# Antibody Fv designs against a betaproteobacterial winged helix-turn-helix domain-containing protein

Target sequence: MPVEMPVETRVKTPEKILAALMARPDLTLAGLASSIGKSLSAVERATARLVREEKLRFVGPKKGGHWEVLE

Starting Fv, with heavy chain (HC) and light chain (LC) each numbered sequentially: VH: QVQLQESGPGLVKPSQTLSLSCTVSGGSISIIRYLWSWIRQYPGKGLEWIGYIVGGFYREYNPSLKSRITISQHTSENQFSLKLNSVTVADTAVYYCARISKRYIYSGALGIWGQGTMVTVSS VL: QSVLTQPPSASGSPGQSVTISCTGTSSFDLGGKYVSWYQHHPGKAPKLIISEDNKRPSGVPDRFSGSKSGNTASLTVSGLQAEDEAEYYCSSVGSGGEPVFGGGTKLTVL

The two are predicted to dock like this:
């Protein structure tokens, strides 16, 4: 029998980031942090890691650009 | 090809909960890269976005409906659902499920739609 | 009311061209937003025919074209055919990520 957990309690920060940026690709990092209930520094570290892992990239100018979820 | 099909009761009484399912065929609902959406069309009026779910947990709802909506993903059935509480006659509409595909992420374009299901709220 | 305004109806004869407009408001300016267009025949699933202002998805005839200038987007249907008789909706995305739709235009082929 599988162990049941609420989806939100077993979702890690990188997965929350990817889902939120799928929905809102133009979020700033501050907006993203607010959206998923994490600190700005936690989001900054996790997005940088996702970019290094080629799971996420930023497209366009720093202002007015958007995120692209890869994979 | 991926296809979406709505199902649920065509008639619901006022104050009850409207429950609809959308069955996904030709593809998997578990892929995190899609927004699984509900839209409705009033008789003789335009379309209204209800909400979407991403990855089985991330939800966005129309603010005007937010207090009454629950959208859920049911991965084992390859379905997602809409529950709308406390319905009134004003909730009578054709309800569509739809998907924002990966290629349309930042445009918000709804690339695949179901055929729609008519829901009438009446005593 | 919708923040995107479309004429409620349009018409043309076979072979002609028809243009349907979609205009934002002062508070919902289309100039910085993508516009999509949907074709809806009664009883069928709506179909995406234009995305990103002017891109046709695979399988959409090239007689459908989109454009945008300032706060107004346009869908042009050239070489009008009987099957083009349908309702047409423009759509964009609000600042909160919410899809918004125009009120729809019923296109009649005379």
């Amino acid at each position: 029998m599988p162990v049941e957990m609420p989806v939100e309690t077993r979702v890690k920060t990188p997965e929350k980031i990817l889902a939120a940026l799928m929905a809102r690709p133009d979020l700033t990092l501050a907006g993203l942090a607010s959206s998923i209930g994490k600190s700005l520094s936690a989001v900054e570290r996790a997005t940088a890691r996702l970019v290094r892992e080629e799971k996420l990239r930023f497209v366009g100018p720093k202002k007015g650009g958007h995120w692209e979820v890869l994979e | 090809q991926v296809q979406l099909q709505e199902s649920g009761p065509g008639l619901v009484k006022p104050s009850q909960t409207l429950s609809l399912s959308c069955t996904v065929s030709g593809g998997s609902i578990s892929i995190i890269r899609y927004l699984w959406s509900w839209i409705r069309q009033y008789p003789g009026k335009g379309l209204e976005w209800i909400g979407y779910i991403v990855g089985g947990f991330y939800r966005e709802y129309n603010p005007s409906l937010k207090s009454r909506i629950t959208i859920s993903q049911h991965t084992s059935e390859n379905q997602f659902s809409l529950k709308l509480n406390s319905v009134t006659v004003a909730d009578t509409a054709v309800y569509y499920c739809a998907r924002i595909s990966k290629r349309y992420i930042y445009s918000g374009a709804l690339g695949i739609w179901g055929q729609g299901t008519m829901v009438t709220v009446s005593s | 009311q919708s923040v995107l305004t479309q004429p409620p109806s349009a018409s043309g004869s076979p072979g002609q061209s028809v243009t349907i407009s979609c205009t934002g408001t002062s508070s919902f300016d289309l100039g910085g937003k993508y516009v999509s267009w949907y074709q809806h025949h009664p009883g069928k699933a709506p179909k995406l025919i234009i995305s990103e202002d002017n891109k046709r998805p695979s399988g959409v005839p090239d007689r459908f074209s989109g454009s945008k200038s300032g706060n107004t987007a346009s869908l042009t249907v050239s070489g009008l055919q009987a099957e083009d008789e349908a309702e047409y909706y423009c759509s964009s995305v609000g600042s909160g990520g919410e899809p918004v739709f125009g009120g729809g235009t019923k296109l009649t082929v005379l």

All structures and binding outcomes here are computed, and none has been tested experimentally.

## CDR-H2 and CDR-L3 at the target helix

Design 1 combines HC Tyr58Gly with LC Gly96Glu. HC Tyr58 rests on target Ala20 and Ala23 and hydrogen-bonds to Ser35, while LC Gly96 grazes target Arg24. Predicted binding is weaker than for the starting Fv, which remains the current lead. No reliable pose emerges; losing the ring plausibly uncovers the alanines, though the glutamate may contribute.

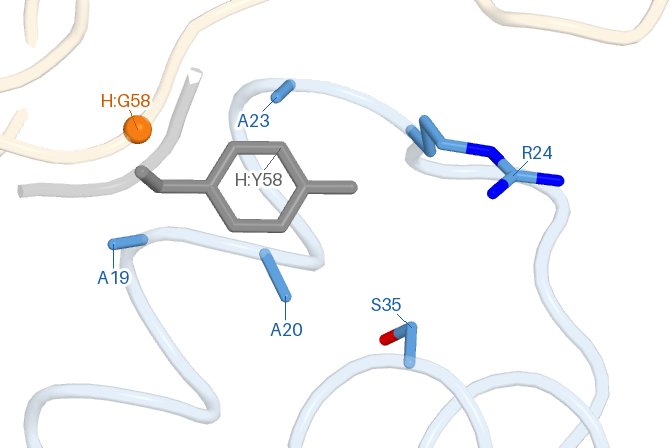
HC Tyr58Gly near target Ala20, Ala23 and Ser35, with the old side chain gray, the new one orange and target residues blue. Dashes in these pictures mark polar contacts in a single prediction; a bond that most other predictions lack is treated as absent in the text.

Design 2 pairs HC Val54Glu and Glu60Ala. The valine contacts target Ala19, and the glutamate brushes target Arg24. The calculation strongly disfavors the pair and cannot place the Fv confidently. A charge against a nonpolar patch and the loss of an acid near arginine could both be costly.

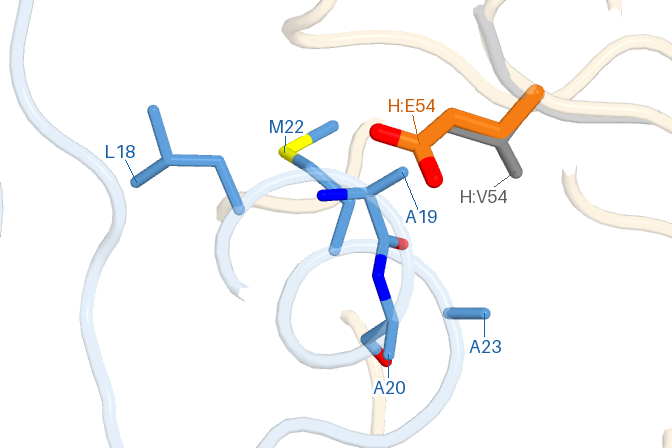
HC Val54Glu, overlaid on the earlier pose, near target Ala19 and Met22.

## CDR-H1, CDR-H3 and the target's C-terminal segment

Design 3 introduces HC Arg33Leu and Tyr106Asn. The arginine lies against target Glu71, the tyrosine against target Pro25 and His66. The predicted effect is positive, making this the current lead. HC Leu33 touches target Val69 as well as Glu71, Asn106 has no stable partner, and HC Lys102 gains a salt bridge to target Glu68. Leucine may suit the nonpolar valine better than arginine does.

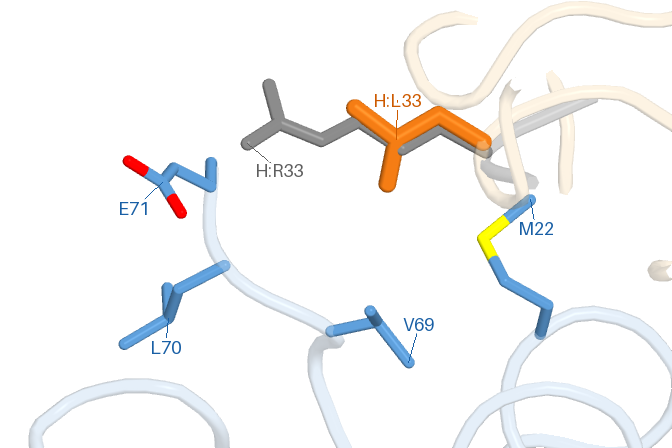
HC Arg33Leu near target Val69 and Glu71.

Design 4 carries HC Tyr58Leu and Lys102Arg. The tyrosine now covers target Ala19, Ala20, Ala23 and Arg24. The lysine contacts target Met22, pairs with Glu68 and hydrogen-bonds to the Val69 backbone. Predicted binding is much weaker, with no dependable pose. Leucine lacks a broad ring and arginine has a bulkier charged tip, so either could fit poorly.

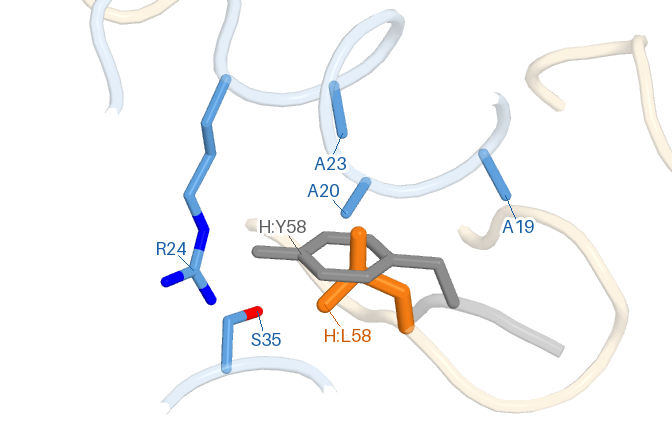
HC Tyr58Leu near target Ala19, Ala20, Ala23 and Arg24.

Design 5 applies HC Asn106Tyr, reverting a residue that has no lasting contact. The predicted effect is neutral, and the current lead stays. The ring regains target Pro25 and His66, hydrogen-bonding to the latter, without evident benefit. This points to HC Leu33 as the source of the gain in design 3.

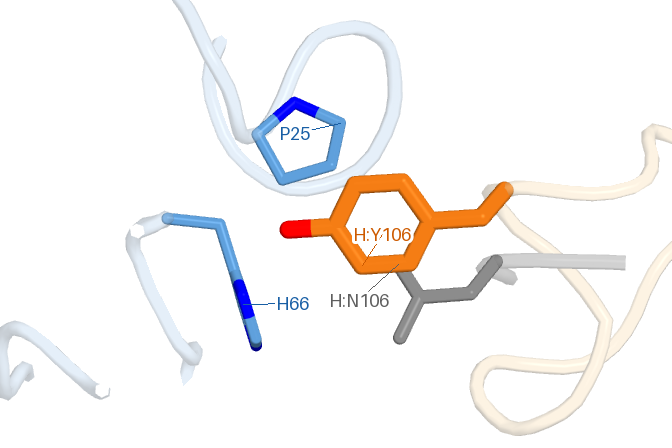
HC Asn106Tyr near target Pro25 and His66.

## CDR-H2 and the flanking loops

Design 6 makes the single mutation HC Tyr58Trp, at the ring covering target Ala19, Ala20, Ala23 and Arg24. It is strongly favored by the calculation and becomes the current lead. Tryptophan keeps those partners and also packs against target Ser35. The pose shifts: HC His74 reaches target Val7, while HC Leu35 and Ile105 release target Met22 and HC Phe57 leaves target Glu8. Small alanine side chains leave a shallow surface, which the larger indole probably covers more fully.

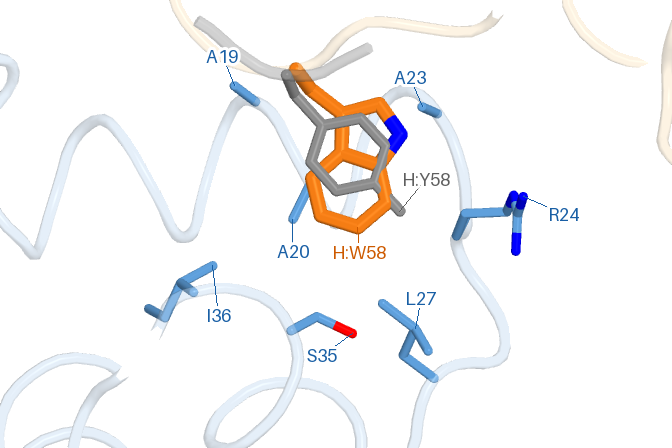
HC Tyr58Trp near target Ala19, Ala20, Ala23, Arg24 and Ser35.

Design 7 combines HC Phe57Leu and Glu60Arg. The phenylalanine sits among target Val11, Lys16, Ala19 and Ile36, and the glutamate forms a salt bridge with target Arg24. The predicted effect is strongly negative, and the pose becomes uncertain. Charge repulsion from Arg24 and reduced nonpolar packing are both plausible causes.

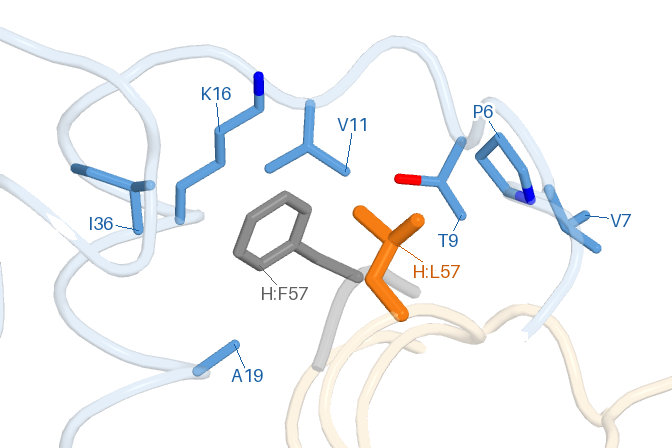
HC Phe57Leu near target Val11, Lys16, Ala19 and Ile36.

Design 8 tests HC Gly55Ile, where the glycine only skims target Val11 and Ala19. Predicted binding is far weaker, and no convincing complex forms. A branched side chain may crowd the helix or distort a turn that needs glycine's flexibility.

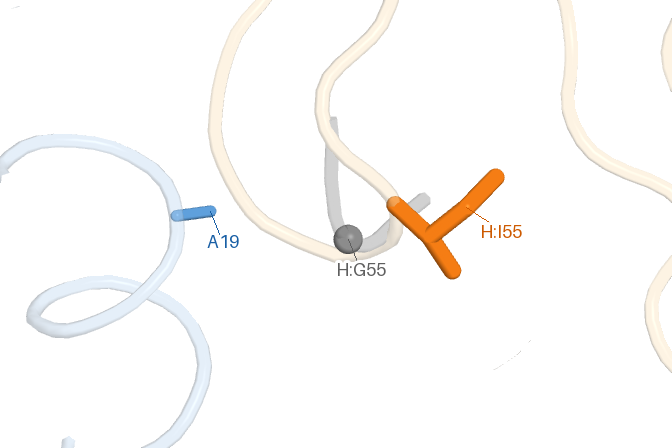
HC Gly55Ile, overlaid on the earlier pose, near target Ala19.

Design 9 pairs HC Leu33Ile with Lys102Ile. The leucine touches target Val69 and Glu71; the lysine engages target Met22, Glu68 and the Val69 backbone. The calculation heavily disfavors this design. HC Ile33 retains only Glu71, and Ile102 lies against Met22, Val69 and Glu71 with neither the salt bridge nor the hydrogen bond. Nonpolar packing seems a poor substitute for those polar links, although the mutation at HC 33 may share the cost.

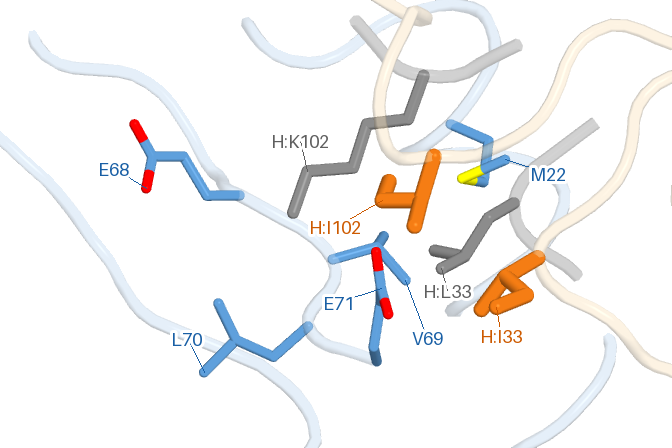
HC Lys102Ile and Leu33Ile near target Met22, Glu68, Val69 and Glu71.

Design 10 introduces HC Gly56Phe and Asn106Tyr. The glycine grazes target Val11, and the asparagine has no steady partner. Predicted binding is stronger, and both mutations enter the current lead. HC Phe56 only brushes target Val7 and Val11, while Tyr106 rests on target Pro25. HC Ile32 gains target Val69, HC Ile105 recovers Met22, and HC His74 loses Val7. The earlier neutral result for Tyr106 hints at a role for Phe56, but its sparse contacts explain little and it is never tested alone.

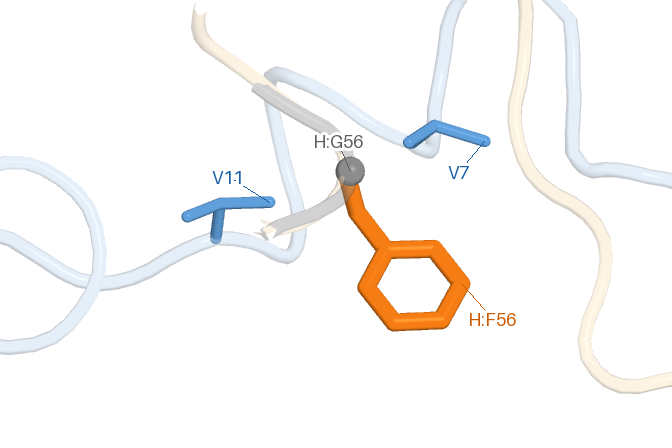
HC Gly56Phe near target Val7 and Val11.

Design 11 makes the mutation HC Phe57Ser, at the ring contacting target Val11, Lys16, Ala19 and Ile36. The predicted effect is negative. Serine keeps only Val11, and HC Ile32 loses target Val69, although HC Tyr106 gains a hydrogen bond to target Asp26. A small polar residue probably leaves this largely nonpolar site underfilled.

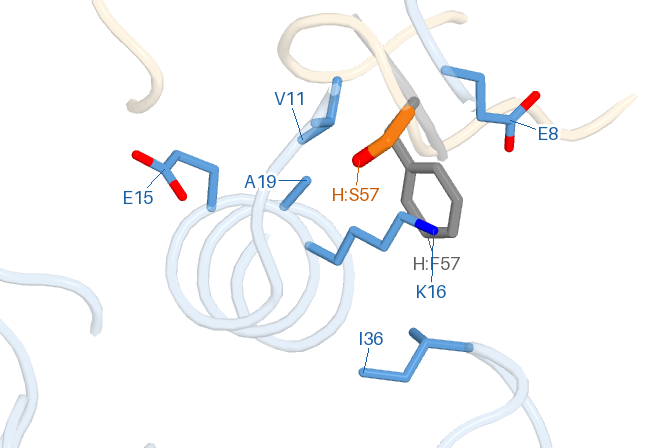
HC Phe57Ser near target Val11, Lys16, Ala19 and Ile36.

Design 12 combines HC Ile32Lys, at a residue touching target Leu18, Ala19 and Val69, with HC Phe57Ile at the same aromatic site. The pair is disfavored by the calculation. HC Lys32 trades its nonpolar partners for target Glu71, and HC Leu33 moves to target Leu18 and Met22. HC Ile57 reaches target Glu8, Val11 and Lys16 but misses Ala19 and Ile36. Both mutations give up hydrophobic contacts, so either could be responsible.

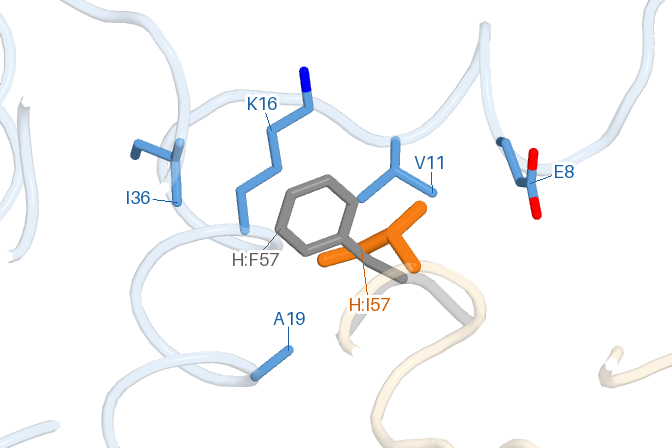
HC Phe57Ile near target Glu8, Val11, Lys16, Ala19 and Ile36.

## Around target Arg24 and Met22

Design 13 joins HC Glu60Asp, at the salt bridge to target Arg24, with LC Gly97His, at a residue without stable contacts. Predicted binding is essentially unchanged, so neither is kept. Aspartate preserves the bridge, and the histidine settles against Arg24 with no apparent gain.

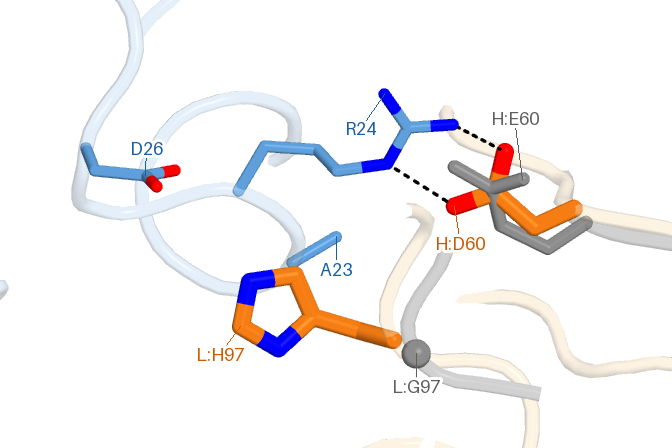
HC Glu60Asp and LC Gly97His near target Arg24.

Design 14 isolates HC Glu60Asp, shortening the acid that pairs with target Arg24. The calculation is indifferent, and the current lead stands. The bridge persists, and HC Tyr106 adds a hydrogen bond to target Asp26. Charge appears to matter more than length at HC 60.

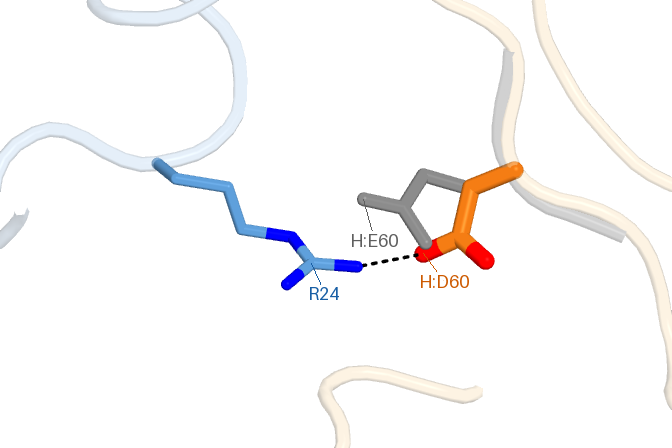
HC Glu60Asp beside target Arg24.

Design 15 carries HC Ile32Phe and Tyr34Lys. The isoleucine contacts target Leu18, Ala19 and Val69, while the tyrosine skims target Met22. The predicted effect is neutral, and neither is retained. In a shifted pose, HC Phe32 holds Leu18 and Val69, and Lys34 grazes target Glu71. HC Leu33 picks up target Leu18, Ala19 and Met22, while HC Phe57 loses Ala19 and HC Lys102 loses Met22. Packing seems redistributed rather than improved.

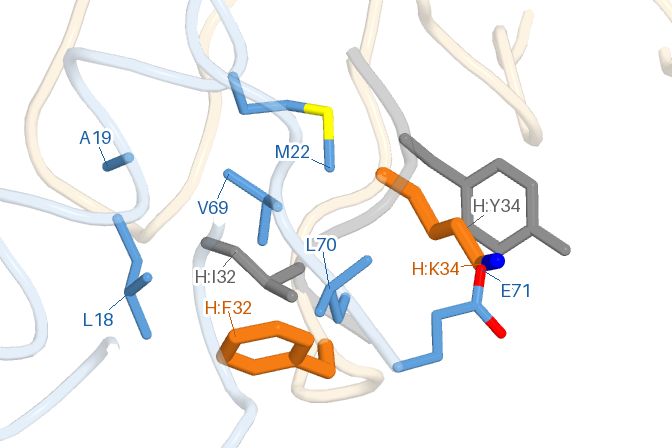
HC Ile32Phe and Tyr34Lys near target Leu18, Met22, Val69 and Glu71.

Design 16 couples HC Glu60Asp, again at the partner of target Arg24, with LC Gly94Leu, where glycine makes no persistent contact. Predicted binding is similar, leaving the current lead in place. The salt bridge survives, and the leucine finds no steady partner, probably explaining its lack of effect.

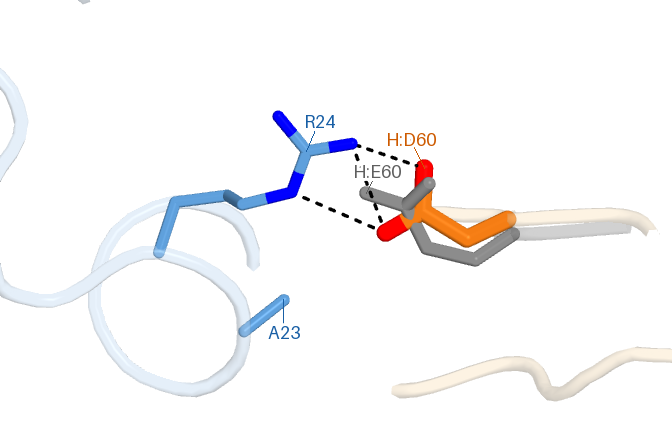
HC Glu60Asp near target Ala23 and Arg24.

Design 17 combines HC Leu35Val and Tyr52Gln. The leucine lightly touches target Met22, and the tyrosine rests on target Ala23. The calculation strongly disfavors the pair and yields no trustworthy pose. Shrinking the leucine or replacing the ring with an amide may remove support for this helix; their effects cannot be separated.

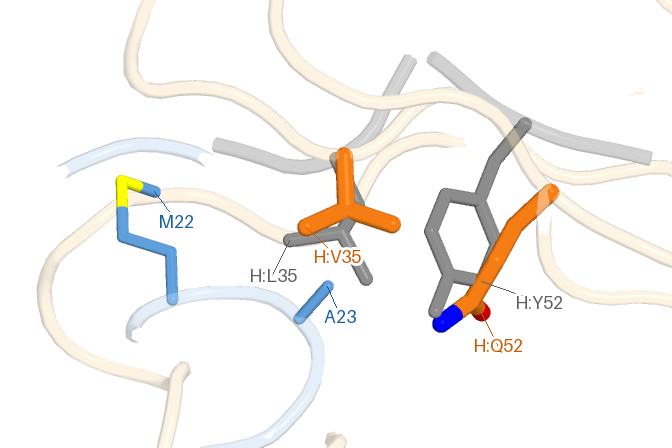
HC Tyr52Gln and Leu35Val near target Met22 and Ala23.

## The resulting interface

Design 10 is the best overall, with a confidently modelled interface and much stronger predicted binding than the starting Fv. It carries HC Arg33Leu, Gly56Phe and Tyr58Trp, with Tyr106 restored and the LC unchanged.

Its sequence: VH: QVQLQESGPGLVKPSQTLSLSCTVSGGSISIILYLWSWIRQYPGKGLEWIGYIVGFFWREYNPSLKSRITISQHTSENQFSLKLNSVTVADTAVYYCARISKRYIYSGALGIWGQGTMVTVSS VL: QSVLTQPPSASGSPGQSVTISCTGTSSFDLGGKYVSWYQHHPGKAPKLIISEDNKRPSGVPDRFSGSKSGNTASLTVSGLQAEDEAEYYCSSVGSGGEPVFGGGTKLTVL

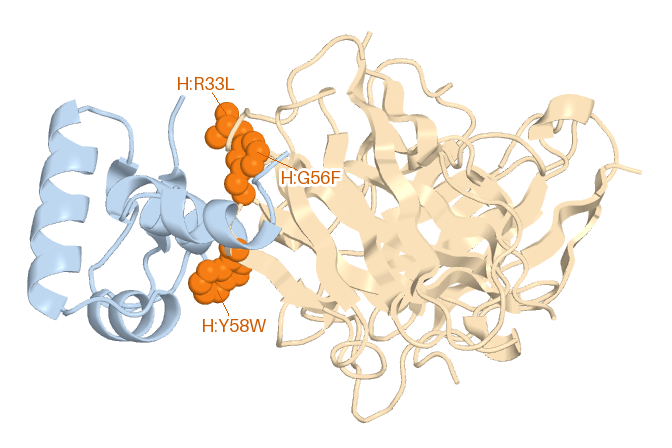
The whole final complex, with the target pale blue, the Fv pale orange and side chains differing from the start as orange spheres.

The predictions favor HC aromatics over the target's alanine-rich helix: tryptophan at 58 across Ala19, Ala20 and Ala23, phenylalanine at 57 between Val11 and Ile36, and the retained Tyr52 on Ala23. Nonpolar HC residues suit the adjoining surface, with Ile32 and Leu33 at target Val69, and Val54 and Ile105 at target Met22. HC Phe56 and Tyr106 are favored together, though their separate roles are uncertain.

The modelled charge pairs are HC Lys102 with target Glu68, HC Arg59 with target Glu8, and either acid at HC 60 with target Arg24. The calculations argue against enlarging HC Gly55 to isoleucine or shrinking Phe57. On evidence from paired mutations only, they also discourage removing the ring at HC 52 or 58, placing charge at 32 or 54, replacing Lys102, or losing the acid at 60.